The target was a PilT protein domain protein from Virgisporangium ochraceum.

Target sequence: MSVLVLDTSAIVAFTQGSVDVGEPIAEVRDSGGTILVPVVCVVEAARTVDAAMLHLLTEHPACELVPLTGNEWPMAATTTLMLGRLDLATSLMAAASRGGFVLTGEPLAYGALGEDVVISLGA

Starting nanobody, numbered sequentially along the chain: QVQLVESGGGLVQPGGSLRLSCAASGFLVLIADMYWVRQAPGKGPEWLSHMRAGSSKTKYTDSVKGRFTISRDNAKNTLYLQMNSLKPDDTAVYYCVALFPALGDLLYWGQGTQVTVSS

Predicted complex (target, then binder):
Amino acid sequence: MSVLVLDTSAIVAFTQGSVDVGEPIAEVRDSGGTILVPVVCVVEAARTVDAAMLHLLTEHPACELVPLTGNEWPMAATTTLMLGRLDLATSLMAAASRGGFVLTGEPLAYGALGEDVVISLGA
Amino acid sequence: QVQLVESGGGLVQPGGSLRLSCAASGFLVLIADMYWVRQAPGKGPEWLSHMRAGSSKTKYTDSVKGRFTISRDNAKNTLYLQMNSLKPDDTAVYYCVALFPALGDLLYWGQGTQVTVSS
């Protein structure tokens, strides 16, 4: 089953109507897969994006919101230390734990850590 | 807390196979350079194989190339070493080691698992 994680930049691109996000979402949905939306990434996107547009994504039936739970703090801390950003860390954690990929508009932010699991928008 | 726990060692006859597991906690195996290292009695550590952080690229030392296969399962947060065509010279304690390249090459070692290859 396909699993696709939308990080902060992909969420922003979705709210801007990007086909580079819409098409992968449709493909995953059509294959019976899941779109994961990390809550920390939504919070970061909300700093710059209209909440009404974010609700369109978070309430979409193909999307599953992924919280950062209390038990996850050690893994979140180590991953954030490696990436420098908590939102990116939660994206990588979700992809790794579910065997999926991160869709991102800023692949360089993951550096070498993203080689296997990070897909650039429009790639 | 970073922890690495190896398992799957044991006694095996020459020519046999074993699969070692290394369960990681406190970090994603995906974010670290992951190694298998062995230490035979009276010898120094031998760095056998690794997978680079974020990558499926692998490397092996000549003594195990073609016989041993390192792999990573991100969903289980576990590193594996498949060991085939085992020889008495493979007898050693096998350690899982994590190296964090972005953190000044910090190293963490597991407690090791014994592999004994004997008739």
């Amino acid at each position: 089953m396909s699993v696709l994680v939308l990080d902060t930049s992909a969420i922003v691109a979705f709210t801007q109507g990007s086909v580079d996000v819409g098409e992968p979402i449709a493909e995953v949905r059509d294959s019976g897969g899941t779109i994961l939306v990390p809550v920390v990434c939504v919070v970061e996107a909300a700093r710059t994006v209209d909440a009404a547009m974010l609700h369109l994504l978070t309430e979409h039936p193909a999307c599953e919101l992924v919280p950062l739970t209390g038990n996850e703090w050690p893994m979140a801390a180590t991953t954030t230390l490696m990436l420098g950003r908590l939102d990116l860390a939660t994206s990588l954690m979700a992809a790794a734990s579910r065997g999926g990929f991160v869709l991102t508009g800023e692949p360089l932010a993951y550096g070498a850590l993203g080689e296997d699991v990070v897909i650039s928008l429009g790639a | 807390q970073v922890q690495l726990v190896e398992s799957g060692g044991g006694l095996v006859q020459p020519g046999g196979s074993l699969r070692l597991s290394c369960a990681a906690s406190g970090f994603l195996v995906l974010i670290a350079d992951m190694y298998w290292v062995r230490q035979a009695p009276g010898k120094g550590p031998e760095w056998l194989s690794h997978m680079r952080a974020g990558s499926s690229k692998t490397k092996y030392t000549d003594s195990v190339k073609g016989r041993f296969t390192i792999s990573r399962d991100n969903a289980k947060n576990t590193l594996y070493l498949q060991m085939n065509s085992l020889k008495p010279d493979d007898t050693a304690v096998y350690y899982c080691v994590a190296l964090f390249p972005a953190l000044g090459d910090l190293l963490y070692w597991g407690q090791g698992t014994q592999v004994t290859v004997s008739s």

All structures and effects on binding were computational predictions, not measurements.

## Trial 1

The binder's leucine 28 was changed to tryptophan and serine 56 to arginine. Leu28, in CDR1, had rested against the target's Met75, Met93 and Ala96, while Ser56, in CDR2, had hydrogen-bonded to target Asp116. The variant was expected to bind far more weakly than the parent sequence and was dropped. It could not be placed reliably on the target, perhaps because one or both larger side chains did not fit.

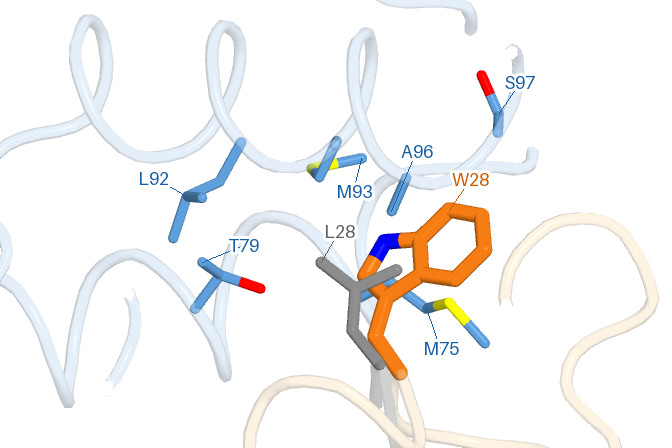
Leucine 28 to tryptophan near target Met75, Met93 and Ala96, with the old side chain gray, the new one orange and target residues blue. Dashes in these pictures mark polar contacts in a single prediction; some don't hold up in repeat predictions, and the text doesn't count them.

## Trial 2

In CDR1, glycine 26 went to asparagine and phenylalanine 27 to histidine. Gly26 had made a backbone hydrogen bond to target Thr78, and Phe27 had leaned on the same threonine. Predicted binding deteriorated sharply, and the parent sequence stayed. No dependable complex emerged; the smaller, more polar histidine may have covered Thr78 poorly.

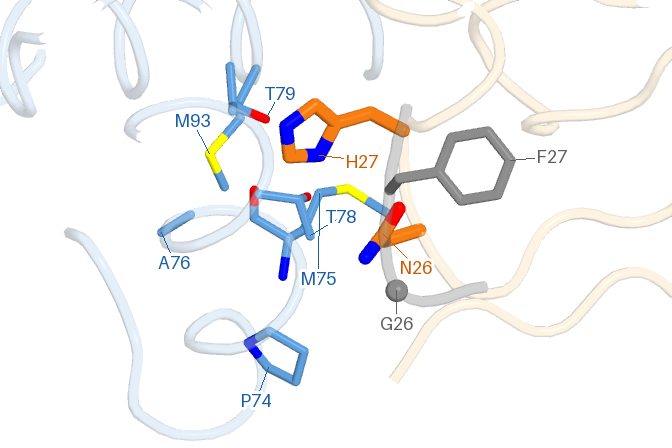
Phenylalanine 27 to histidine and glycine 26 to asparagine, overlaid on the parent's pose near target Pro74, Met75 and Thr78.

## Trial 3

The swaps were phenylalanine 27 to serine and isoleucine 31 to valine, both in CDR1. Phe27 had touched target Thr78, and Ile31 had sat among Thr78, Thr79, Met82 and Leu113. Predicted affinity turned out much lower, so neither was kept. The binding mode became uncertain, plausibly because both swaps removed nonpolar surface facing the target's helices.

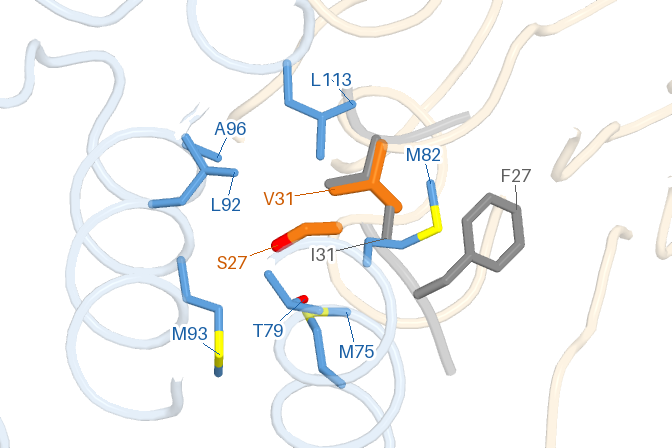
Isoleucine 31 to valine and phenylalanine 27 to serine, overlaid on the parent's pose near target Met75, Thr79, Met82 and Leu113.

## Trial 4

Phenylalanine 27, beside target Thr78, went to methionine, and glycine 54 to lysine. Gly54, in CDR2, had formed a backbone-to-backbone hydrogen bond with target Asp116. Much weaker binding was expected, and the pair was discarded. The variant found no convincing position. Losing the ring could have mattered, as could adding a side chain where the two backbones met.

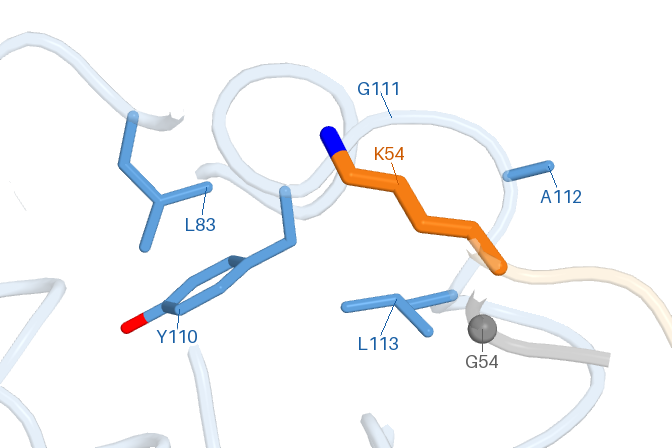
Glycine 54 to lysine near target Ala112 and Leu113.

## Trial 5

Leucine 28 was changed to lysine and CDR2's alanine 53 to tryptophan. Leu28 had contacted target Met75, Met93 and Ala96, whereas Ala53 had only grazed Ala112 and Leu113. Computed binding fell steeply, leaving the parent sequence in place. The complex was poorly defined. A charge probably suited Leu28's nonpolar surroundings badly, and tryptophan may have lacked room.

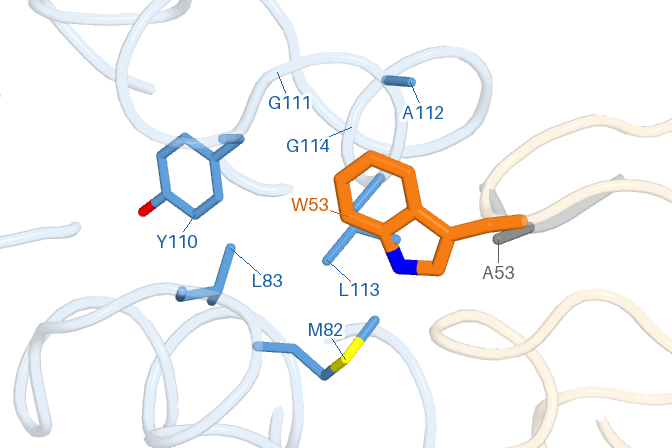
Alanine 53 to tryptophan, overlaid on the parent's pose near target Met82, Ala112 and Leu113.

## Trial 6

Glycine 26 went to asparagine and CDR3's alanine 102 to lysine. Gly26 had bonded through its backbone to target Thr78, and Ala102 had touched target Met82. Predicted affinity came out higher, and this variant became the parent sequence.

Asn26 kept the Thr78 bond and added contact with target Pro74. Lys102 still lay against Met82 and also hydrogen-bonded to its backbone, although binder Ile31 lost touch with Leu113. Either longer side chain could have supplied the gain. Asn26's acceptability here pointed to His27 as the likelier problem in trial 2.

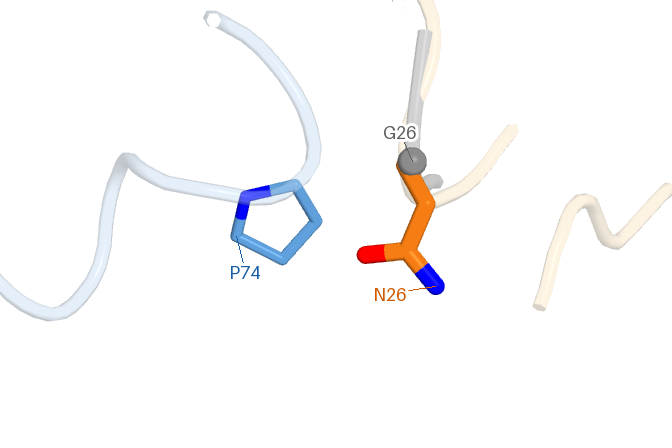
Glycine 26 to asparagine beside target Pro74.

## Trial 7

The swaps were glycine 54 to isoleucine and lysine 102 to arginine. Gly54 had paired with the backbone of target Asp116, and Lys102 had touched and hydrogen-bonded to Met82. The variant was expected to bind far more weakly and was set aside. No trustworthy arrangement was found. Since arginine preserved length and charge, the branched isoleucine was the more likely obstacle.

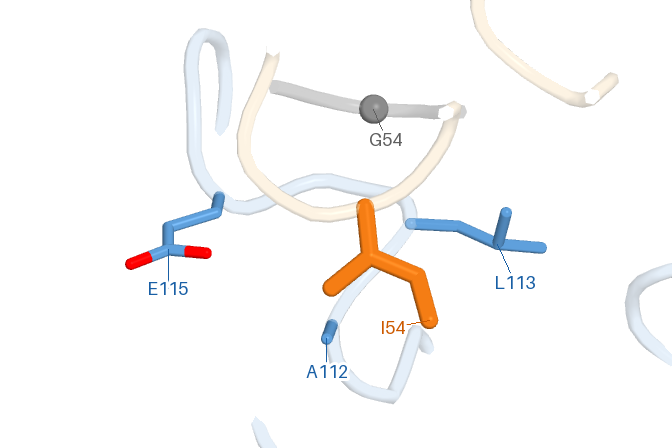
Glycine 54 to isoleucine near target Ala112, Leu113 and Glu115.

## Trial 8

Phenylalanine 27, against target Thr78, was changed to tyrosine, and serine 56, hydrogen-bonded to target Asp116, to methionine. Predicted binding declined, and the parent sequence was retained.

Tyr27 still met Thr78, and binder Ile31 regained Leu113. Met56 kept the backbone bond to Asp116 but replaced serine's side-chain hydrogen bond with simple contact, probably a poor trade beside a carboxylate.

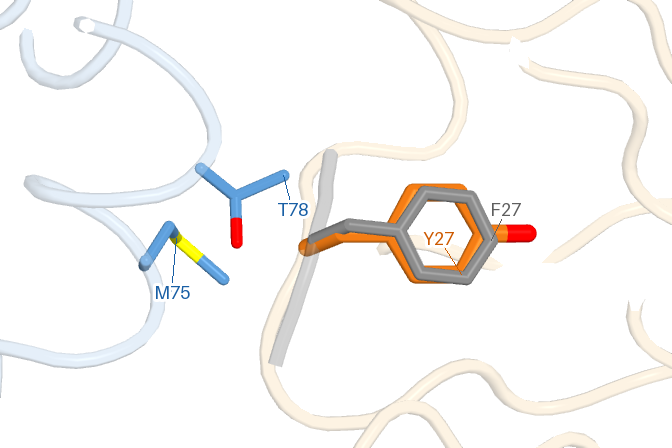
Phenylalanine 27 to tyrosine beside target Met75 and Thr78.

## Trial 9

Phenylalanine 27 again went to tyrosine, now with serine 55 to asparagine in CDR2. Phe27 had rested on target Thr78, while Ser55 had by this stage only brushed Glu115 and Asp116. Modelled affinity turned out lower, and the variant was dropped.

Tyr27 kept its contact. Asn55 hydrogen-bonded to Glu115, but binder Lys57 lost its salt bridge to that residue. That exchange may have been costly, or the tyrosine shared with trial 8 may have hurt both variants.

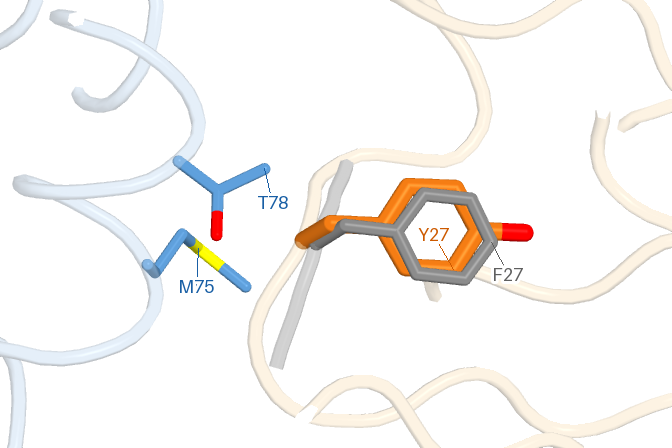
Phenylalanine 27 to tyrosine, with target Met75 and Thr78.

## Trial 10

Glycine 54 was changed to alanine and lysine 102 to proline. Their partners had been the backbone of target Asp116 and target Met82, respectively. Far weaker binding was expected, so neither swap was carried forward. The nanobody had no well-defined placement. Even a methyl group may have disturbed the CDR2 turn, though proline also removed lysine's hydrogen-bonding group and could have distorted CDR3.

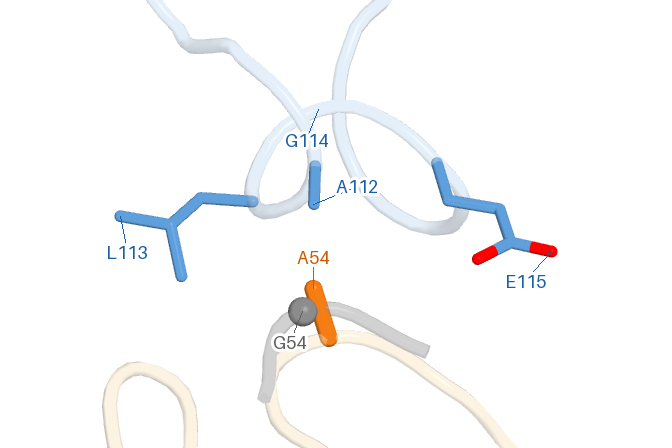
Glycine 54 to alanine near target Ala112, Leu113, Gly114 and Glu115.

## Trial 11

The swaps were isoleucine 31 to phenylalanine and serine 56 to valine. Ile31 had touched target Thr78, Thr79 and Met82, and Ser56 had hydrogen-bonded to Asp116. Computed binding worsened greatly, and the parent sequence stood. No reliable contacts could be assigned. The ring may have crowded a site that suited isoleucine, and valine had no hydroxyl to offer Asp116.

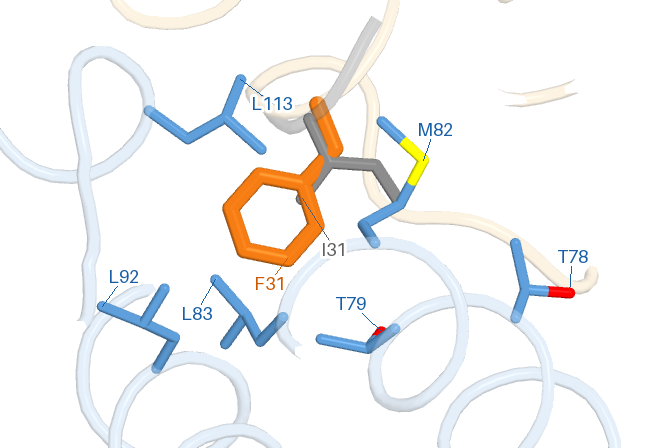
Isoleucine 31 to phenylalanine among target Thr78, Thr79, Met82 and Leu113.

## Trial 12

Arginine 52, in CDR2, went to serine, and leucine 107, in CDR3, to lysine. Arg52 had formed a salt bridge with target Glu115 in the parent sequence, whereas Leu107 had no consistent partner on the target. Predicted affinity turned out higher, and both swaps were carried forward.

Neither new residue touched the target consistently, but binder Ser55 settled against Glu115. The contacts did not readily explain the gain; Arg52's bridge may have been dispensable with Lys57 available to the same glutamate.

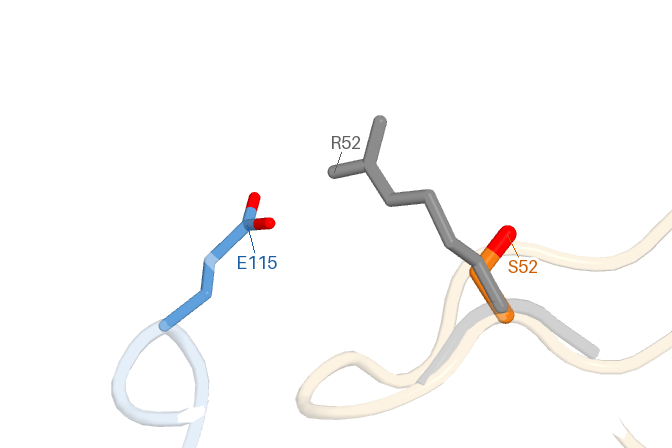
Arginine 52 to serine near target Glu115.

## Trial 13

Phenylalanine 27, next to target Thr78, was changed to lysine, and serine 56, bonded to target Asp116, to glycine. The variant was expected to bind much more weakly and was not kept. Its position on the target was unresolved, perhaps because it had lost both the ring in CDR1 and the hydroxyl in CDR2.

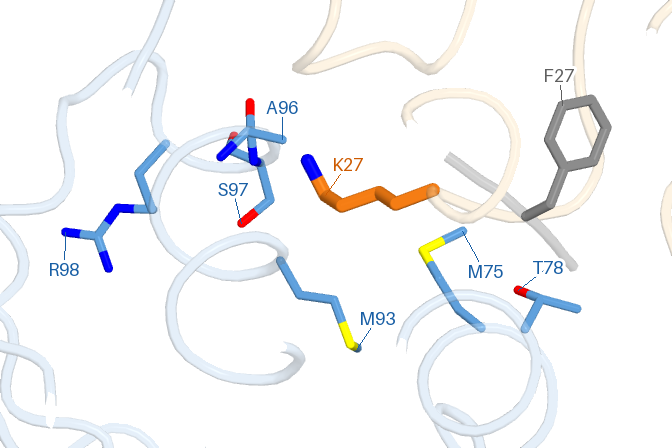
Phenylalanine 27 to lysine, overlaid on the parent's pose near target Met75, Thr78 and Met93.

## Trial 14

In CDR3, leucine 99 went to glycine and proline 101 to valine. Neither had made lasting contact with the target. Predicted binding improved, making this the new parent sequence.

The binder's Gly99 stayed clear of the target, Val101 only skimmed target Met82, and binder Leu103 lost its contact with Met82. These contacts did not account for the gain, though a more flexible CDR3 might have settled more comfortably.

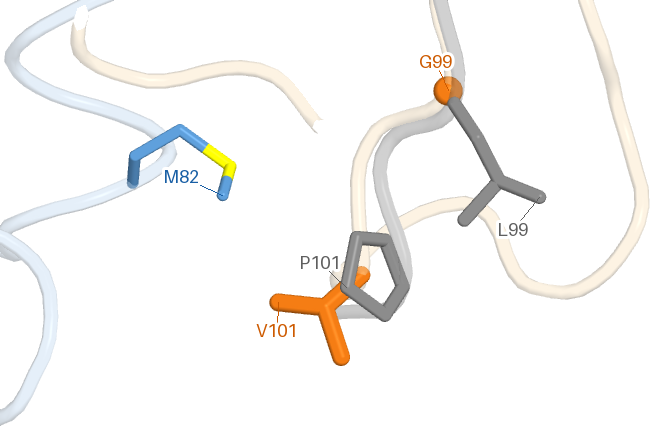
Proline 101 to valine and leucine 99 to glycine near target Met82.

## Trial 15

The swaps were asparagine 26 to aspartate and glycine 54 to arginine. Asn26 had touched target Pro74 and bonded to Thr78, while Gly54 now paired with the backbones of both Glu115 and Asp116. Computed affinity came out far lower, and the parent sequence remained.

Asp26 preserved both interactions, and binder Leu28 gained target Leu92. Arg54, however, lay against Ala112 without the backbone bonds. Binder Ser56 lost both bonds to Asp116, and binder Leu30 lost target Val117. This suggested that a side chain at 54 pushed CDR2 off the target, consistent with the lysine, isoleucine and alanine variants.

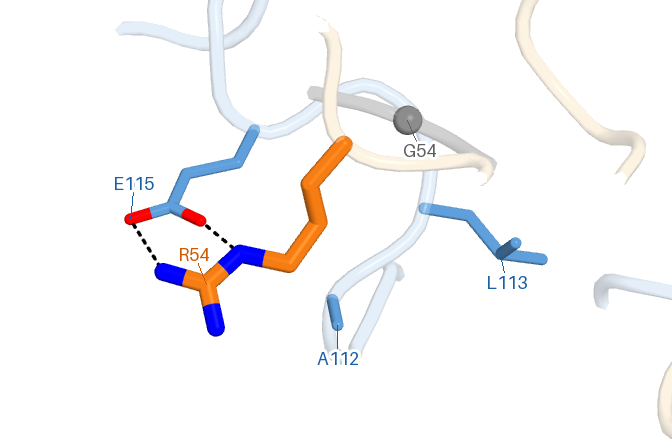
Glycine 54 to arginine near target Ala112, Leu113 and Glu115.

## The final design and the target's preferences

The best design came from trial 14 and combined Asn26, Ser52, Gly99, Val101, Lys102 and Lys107. It was predicted to bind far better than the starting nanobody, with a confidently modelled interface.

Final sequence: QVQLVESGGGLVQPGGSLRLSCAASNFLVLIADMYWVRQAPGKGPEWLSHMSAGSSKTKYTDSVKGRFTISRDNAKNTLYLQMNSLKPDDTAVYYCVAGFVKLGDLKYWGQGTQVTVSS

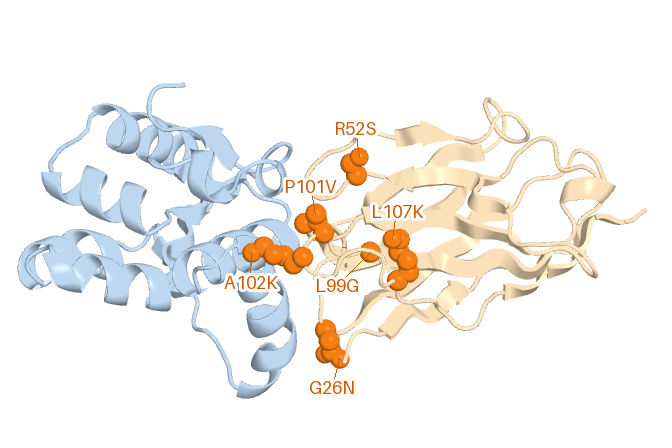
The final complex, with the target pale blue, the binder pale orange and side chains differing from the start as orange spheres.

The predictions favored nonpolar binder side chains of about the original size against the target's helices: Phe27 on Thr78, Leu28 on Met75, Met93 and Ala96, and Ile31 on Thr79 and Met82. Binder Leu30 covered target Leu92 and Val117, Phe100 and Lys102 lay against Met82, and Asn26 reached Pro74 while bonding through its backbone to Thr78.

At the target's acidic Glu115 and Asp116, they favored glycine at binder position 54 for backbone pairing, small polar serines at 55 and 56, and salt bridges from Lys57 to Glu115 and framework Arg72 to Asp116. The binder's framework Asn74 and Ala75, which met target Ala96, were never varied.

The changes to avoid were any side chain at 54, loss of the hydroxyl at 56, replacement of Phe27, bulk or charge at 28, and resizing at 31. Because swaps always came in pairs, these were recurring patterns rather than isolated effects.